The target, a putative Hit-like protein from Actinomycetes: MTTSAPQAPKVSDFYCDEALNGRTPVKVVEETDSVLAFEHTRPSYPVHIVVVPKKHIPSLVNLGDGTEEDLVDVFRVVRAVAARVREEYGAACVVTNEGVYQESKHLHVHVLFRGDLPEGLA

The starting design, a 70-residue minibinder with three helices: MTQTEIVLAFIELRDNFELMPDPELLRKHYERFARELEESGLYGKMSEEFREQFAEFKKKYEAYMARHSQ

Predicted starting complex, target first:
């Protein structure tokens, strides 16, 4: 069960290792040297943006060869994106899954607008 | 639809699944992806890793829908 290939991603990280090298046709929301934020075109929610480090970092809990500075880079972008979603729609939800809830074993942070606000907000 | 677009659509499908939306909406996403993959004619040309990942995802999806379908 254990894999130790430091340069190779787990099989479940196929998209991030092959599609994020700057040549992938995604709807870019924000991009830095180390982080990409892009918008899903077929989401389950009115807004679904995904923020990922370009370096392979397995998850929030398991940084692999990443550092806490790499997490800061990711969350600077998450913060900026969530602020824009909140400004435009009135709310934002930020989710990152860990362990068996992760379908991709590359750290990714969802920034969502889930739809209508409760009565009395906007 | 290109091979890169198929990989991206698959990632989107997995992202939808992991957020556990309404089962009927998830079915709509899955069926759209599966139809587009078939219509592309590219399944056999995708990498072995893609085919393994999709087969594993399909099993998880089918198990989930069996528990939640009425």
């Amino acid at each position: 069960m254990t894999t130790s290939a430091p340069q190779a991603p787990k099989v479940s990280d196929f998209y991030c290792d092959e599609a994020l090298n700057g040549r992938t046709p995604v709807k870019v929301v924000e991009e830095t040297d180390s982080v990409l934020a892009f918008e899903h075109t077929r989401p389950s929610y009115p807004v679904h943006i995904v923020v990922v480090p370009k370096k392979h970092i397995p998850s929030l809990v398991n940084l692999g060869d990443g550092t806490e500075e790499d997490l800061v880079d990711v969350f600077r972008v998450v913060r900026a994106v969530a602020a824009r979603v909140r400004e435009e729609y009135g709310a934002a939800c930020v989710v990152t899954n860990e362990g068996v809830y992760q379908e991709s074993k590359h750290l990714h942070v969802h920034v969502l607008f889930r739809g209508d606000l409760p009565e009395g907000l906007a | 639809m290109t091979q890169t677009e198929i990989v991206l659509a698959f990632i989107e499908l997995r992202d939808n699944f992991e957020l556990m939306p309404d089962p009927e909406l998830l079915r709509k996403h899955y069926e759209r992806f599966a139809r587009e993959l078939e219509e592309s004619g590219l399944y056999g040309k995708m990498s072995e890793e893609f085919r393994e990942q999709f087969a594993e995802f399909k099993k998880k999806y089918e198990a989930y829908m069996a528990r939640h379908s009425q």

The binder's first helix lies along a site that includes the target's aromatic F14 and Y15, a loop from H40 to Y45, and a polar cluster of N97, E103, H108 and H110. All structures and effects on binding here are computed from a model's scoring of the predicted interface, not measured. Each round makes replacements in the current lead, the best binder so far, and is judged against it.

Problem: Binder Q3 has no steady contact, and Q53 rests on target V11. What do Q3R and Q53E do?

Solution: Predicted binding is improved, and both are kept. R3 hydrogen-bonds to the backbone of target Q7 and lies against target A8 and P9, while E53 loses contact. Arginine's reach may explain the gain, though neither replacement is tested alone.

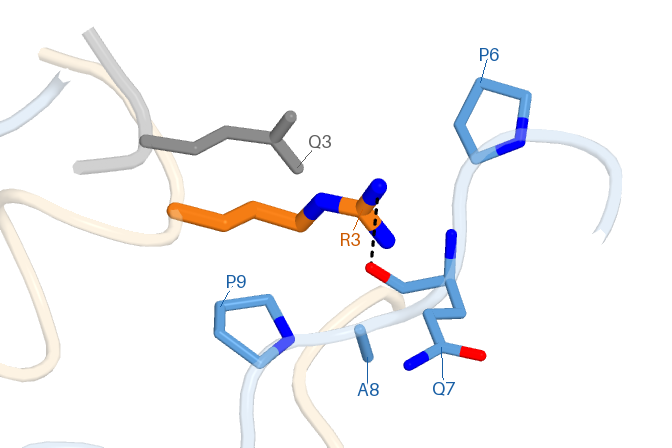
Q3R, with the old side chain gray, the new one orange, and target Q7, A8 and P9 blue. The close-ups each come from a single predicted structure, whose polar contacts are dashed; a bond that most other predictions lack is treated as absent in the text.

Problem: Binder R14 touches target E103 and S104 and hydrogen-bonds to the E103 backbone. How does R14I fare?

Solution: Predicted binding is essentially unchanged, so R14 stays. Isoleucine loses the hydrogen bond but still touches target E103, suggesting that a positive charge is dispensable here.

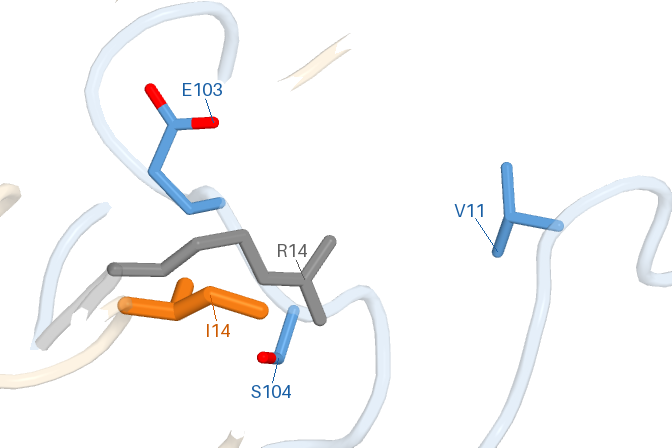
R14I beside target E103 and S104.

Problem: Binder E12 hydrogen-bonds to target T41 and R42, L19 nestles against target Y45, H110 and L112, and E49 bonds to target V11 and S12. What follows from E12H, L19S and E49M?

Solution: The variant is far inferior by the score and is dropped. It has no reliable pose; lost hydrogen bonds or lost leucine packing could be responsible.

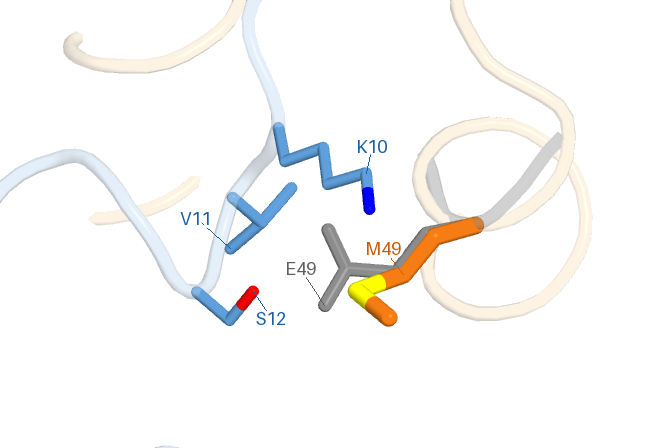
E49M overlaid on the earlier pose, near target K10, V11 and S12.

Problem: Binder L19 contacts target Y45, H110 and L112, and F50 touches target V11. What about L19Q with F50L?

Solution: Predicted binding is greatly reduced, and the model cannot place the binder confidently. Both variants with a polar residue at 19 fare badly, hinting at a hydrophobic requirement, although both carry other replacements.

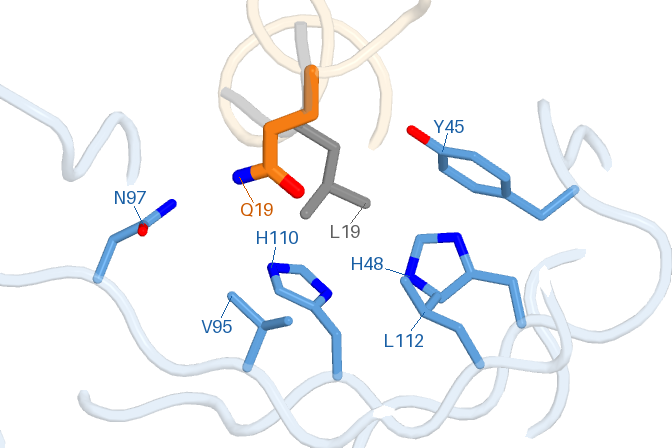
L19Q overlaid on the earlier pose, among target Y45, V95, H110 and L112.

Problem: Binder H29 leans on target R42 and hydrogen-bonds to target S44. What does H29E do?

Solution: This replacement alone is predicted to diminish binding sharply, leaving no dependable pose. Despite the arginine nearby, glutamate apparently cannot stand in for histidine's ring and hydrogen bonding.

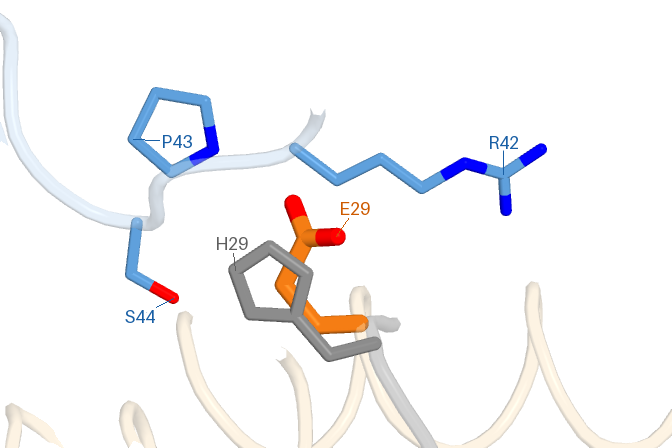
H29E beside target R42, P43 and S44.

Problem: Binder E5 touches target P25, and E36 forms a salt bridge with target R42. How do E5Q and E36D compare?

Solution: The pair is predicted to bind worse and is set aside. Q5 loses its contact, while D36 keeps the bridge. The lost contact or aspartate's shorter reach may be the cost.

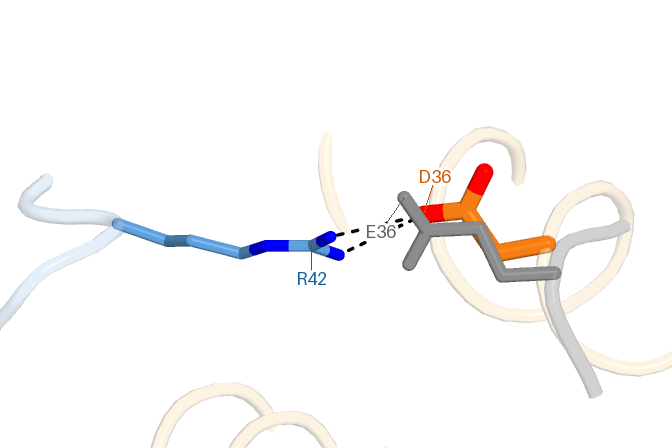
E36D beside target R42.

Problem: Binder F17 lies against target E103. What happens with F17Y?

Solution: It is predicted to boost binding and joins the current lead. Tyrosine keeps the same contact, and binder R14 gains a hydrogen bond to target S104. The new hydroxyl shows no bond to the target, so the contacts leave the gain largely unexplained.

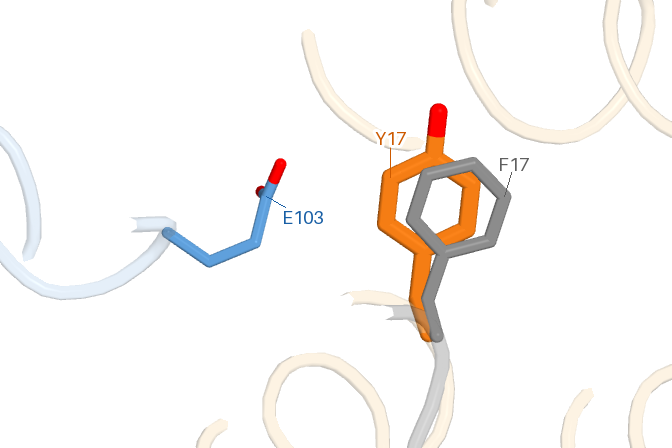
F17Y beside target E103.

Problem: Binder T4 touches target T24, R14 contacts target E103 and S104, and P21 rests on target S44. What comes of T4S, R14M and P21I?

Solution: The trio is superior by the score and is carried forward. S4 hydrogen-bonds to target E18, M14 lies against target F14 and E103, and I21 meets target Y45. Nonpolar contact with the aromatic rings plausibly helps, but the credit cannot be divided.

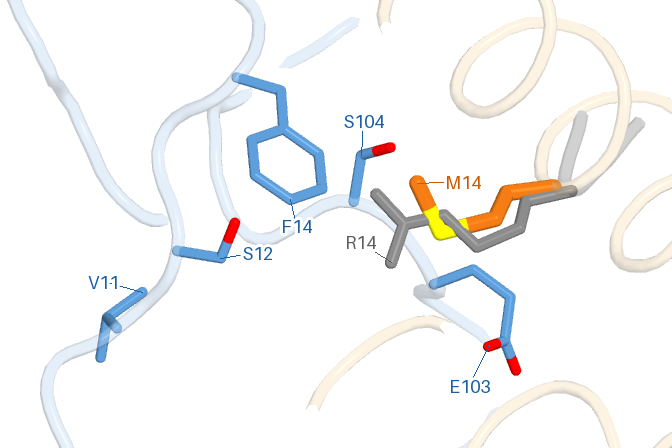
R14M among target F14, E103 and S104.

Problem: Binder N16 hydrogen-bonds to target S44 and the backbone of target R42. What is the effect of N16E?

Solution: Predicted binding is reduced, so N16 stays. Glutamate still bonds to target S44 but loses the R42 backbone, perhaps because it is longer and lacks asparagine's hydrogen-bond donor.

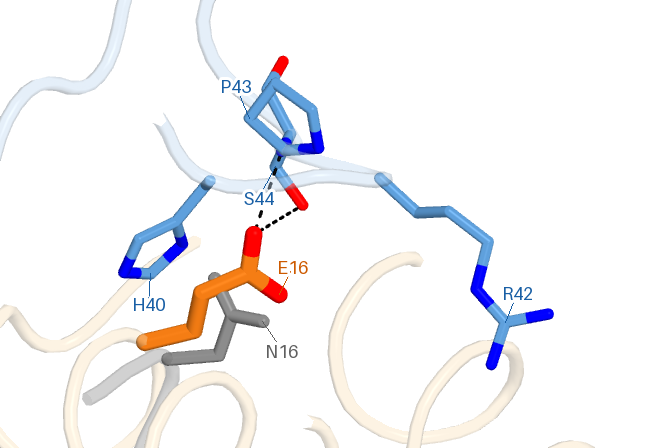
N16E beside target R42 and S44.

Problem: Binder E18 hydrogen-bonds to target N97, H108, H110 and the E103 backbone; binder I21 and E53 touch target Y45 and S12, respectively. What do E18T, I21Y and E53Y bring?

Solution: The variant is predicted to bind far worse and has no trustworthy pose. Threonine is probably too short for glutamate's network, though either bulky tyrosine could contribute.

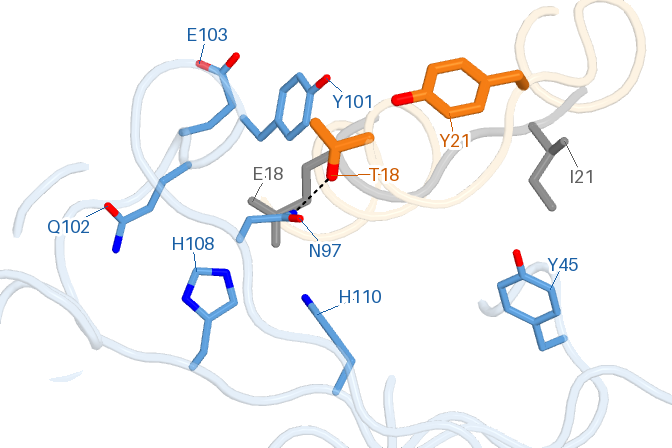
E18T and I21Y near target Y45, N97, H108 and H110.

Problem: Binder Y17 rests on target E103, and F50 on target F14. How do Y17N and F50H fare?

Solution: They are predicted to diminish binding greatly, and the binder's placement becomes uncertain. Both swap large aromatic side chains for smaller, more polar ones, which likely costs packing.

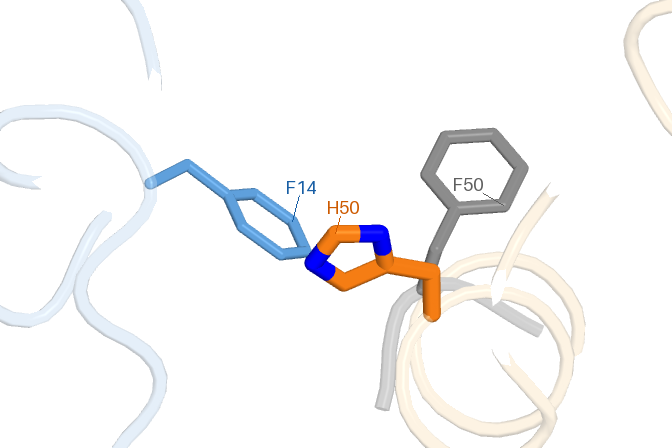
F50H overlaid on the earlier pose, beside target F14.

Problem: Binder V7 touches target F14 and E18, while M65 has no steady target contact. What about V7A with M65D?

Solution: Predicted binding is improved, making this the current lead. A7 keeps valine's contacts and adds target A19, binder S47 replaces S4 in bonding to target E18, and D65 stays off the interface. Alanine may let the helix settle closer, though its effect is not isolated.

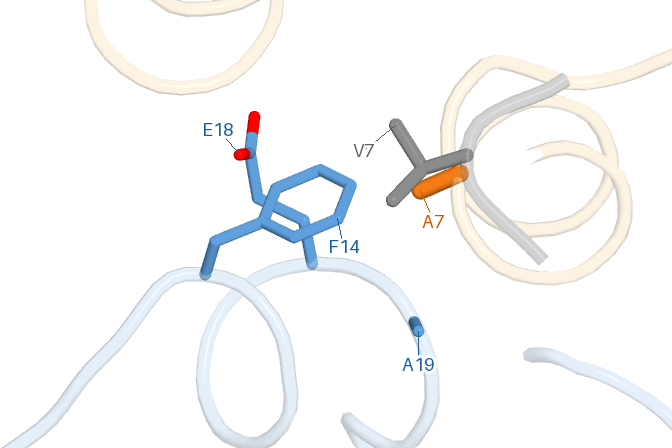
V7A beside target F14, E18 and A19.

Problem: Binder E12 lies along target H40 to R42, bonding to T41; binder R32 sits by the like-charged target R42, and F50 touches target F14. What follows from E12A, R32D and F50W?

Solution: The result is inferior by the score. A12 touches only target R42, D32 makes no steady contact, and W50 still meets target F14. Losing the bonds to target T41 may outweigh any relief from charge repulsion.

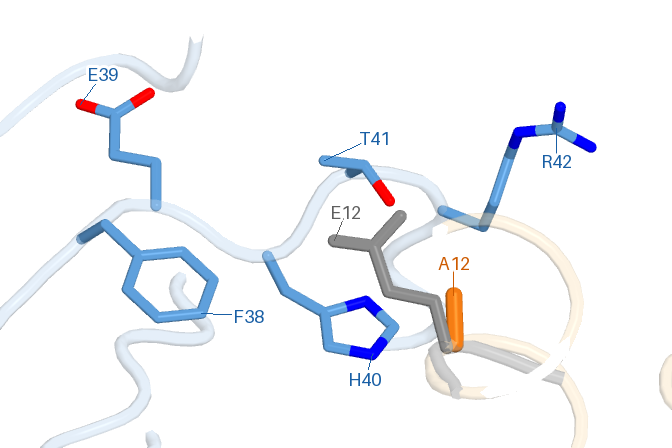
E12A beside target H40, T41 and R42.

Problem: Binder F10 presses on target F14, and S47 hydrogen-bonds to target E18. What do F10I and S47N do?

Solution: Predicted binding is sharply reduced, with no convincing pose. Isoleucine may fit poorly where a flat ring sat, or asparagine may disturb the binder's loop.

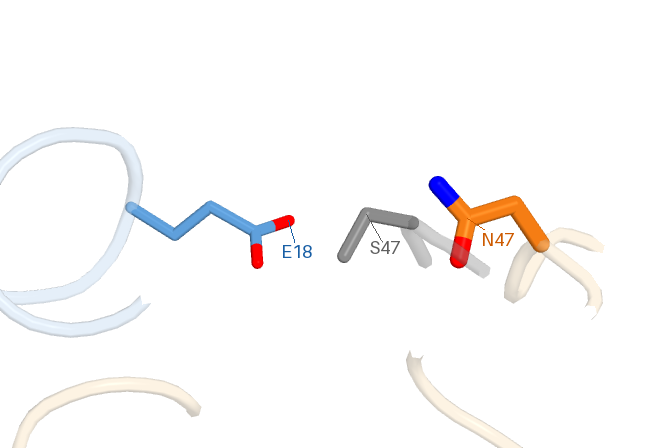
S47N overlaid on the earlier pose, beside target E18.

Problem: Binder I11 touches target F14 and Y15, E12 bonds to target T41, and I21 meets target S44 and Y45. How do I11L, E12A and I21Q compare?

Solution: This variant is far inferior by the score. L11 keeps its partners, but A12 loses the hydrogen bonds, Q21 only grazes target Y45, and binder L19 leaves target L112. A looser hold on the target loop is a likely cause.

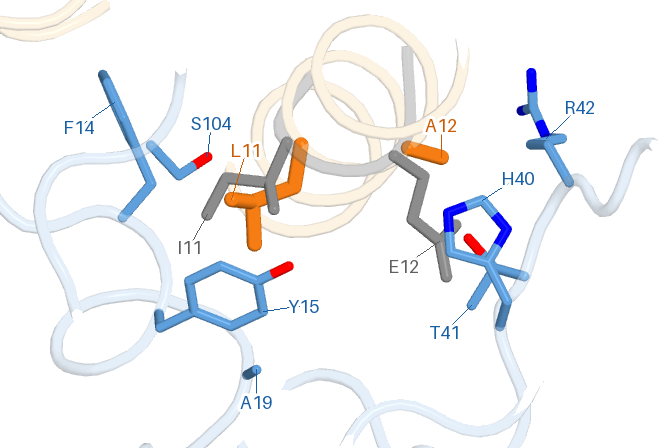
E12A and I11L near target F14, Y15, T41 and R42.

Problem: Binder N16 bonds to target R42 and S44, and binder E18 to target N97, E103, H108 and H110. What happens with N16I and E18Y?

Solution: The pair is predicted to bind far worse, and no reliable pose emerges. Isoleucine's side chain cannot hydrogen-bond, and tyrosine is bulky and neutral, so both polar anchors are probably disrupted.

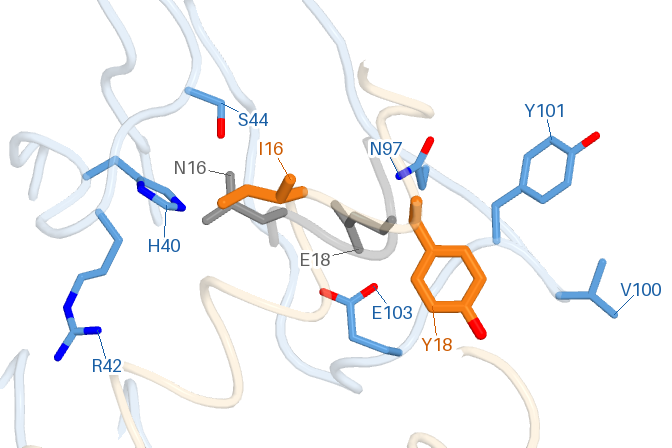
E18Y and N16I near target R42, S44, N97 and E103.

Problem: Binder E12 bonds to target T41, M14 touches target E103, and D15 bonds to target H40 while touching target H110. What comes of E12L, M14H and D15S?

Solution: Together they are predicted to diminish binding severely, leaving the pose unresolved. Removing the carboxylates that face target H40 and T41 is a plausible cause, though H14 in the binder may contribute.

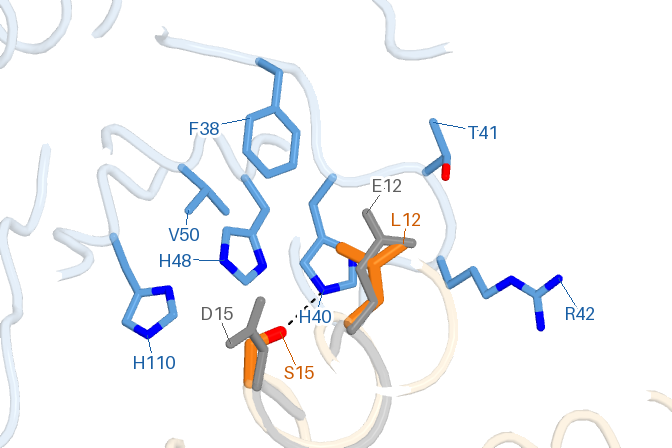
E12L and D15S near target H40, T41 and H110.

Problem: Binder A9 just brushes target R42, and Y17 rests on target E103. What is the effect of A9E and Y17K?

Solution: Predicted binding is greatly reduced, even though E9 forms a salt bridge with target R42 and K17 with target E103. These pairs may not repay the lost aromatic ring, or the lost bond from binder E18's side chain to target N97.

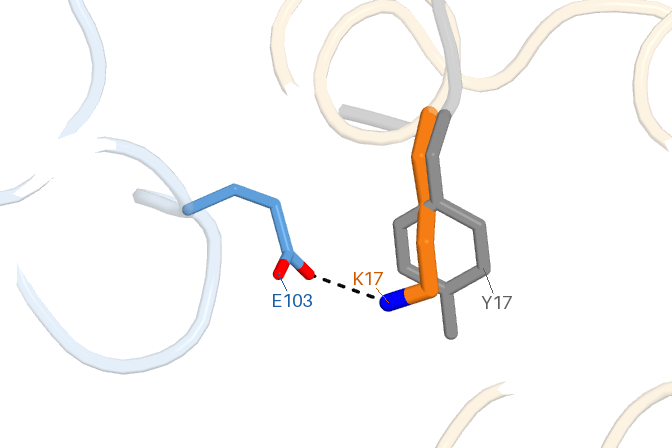
Y17K beside target E103.

Problem: Binder E18 bonds to target N97, E103, H108 and H110, and R32 lies against target R42. How do E18R and R32D fare?

Solution: By the score they are far inferior, and the current lead stands. R18 touches target Y101 and E103 without the old hydrogen bonds, and D32 loses contact. The vanished network is the likeliest reason.

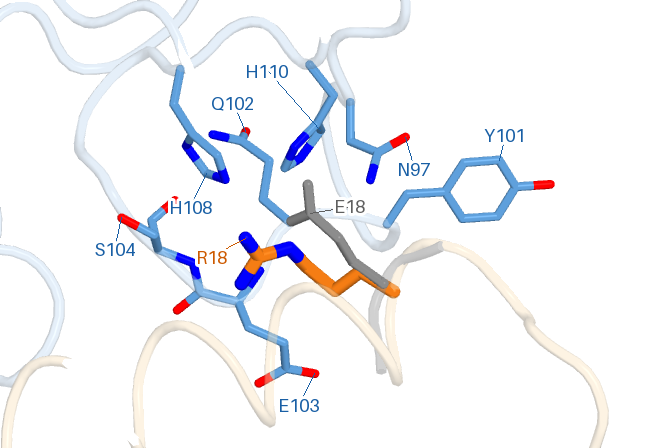
E18R among target N97, Y101, E103, H108 and H110.

The best design carries Q3R, T4S, V7A, R14M, F17Y, P21I, Q53E and M65D, has a confidently modelled interface, and is predicted to bind far better than the start: MTRSEIALAFIELMDNYELMIDPELLRKHYERFARELEESGLYGKMSEEFREEFAEFKKKYEAYDARHSQ

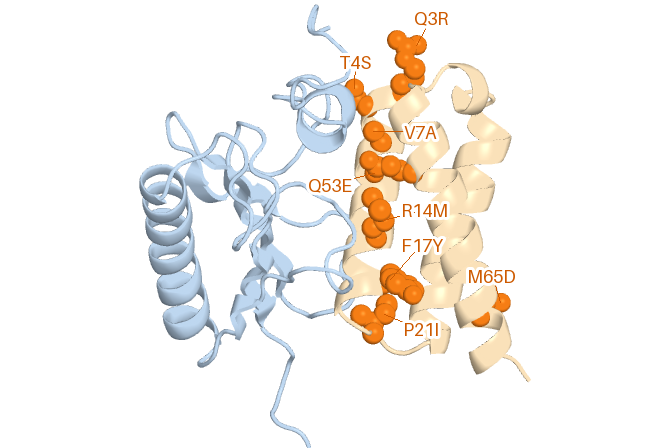
The final complex, with the target pale blue, the binder pale orange and the changed side chains as orange spheres.

The predictions favor a binder whose first helix carries well-placed polar anchors: glutamate at 18 for target N97, H108 and H110, glutamate at 12 for target T41, aspartate at 15 for target H40, and asparagine at 16 for target R42 and S44, backed by histidine at 29 on the second helix. Single replacements support the choices at 16 and 29; the others are inferred from combined changes.

Around these anchors, they favor hydrophobic packing: binder L19 and I21 against target Y45, binder F10, I11 and F50 against target F14, and probably a small residue at 7. Tyrosine is preferred at binder position 17, facing target E103, while position 14 tolerates a nonpolar side chain.

They disfavor glutamate at binder positions 16 and 29, and variants that remove the acidic anchors, make 19 polar or give up the ring at 17. An opposite charge placed near target R42 or E103 does not by itself promise better predicted binding, even when a salt bridge forms.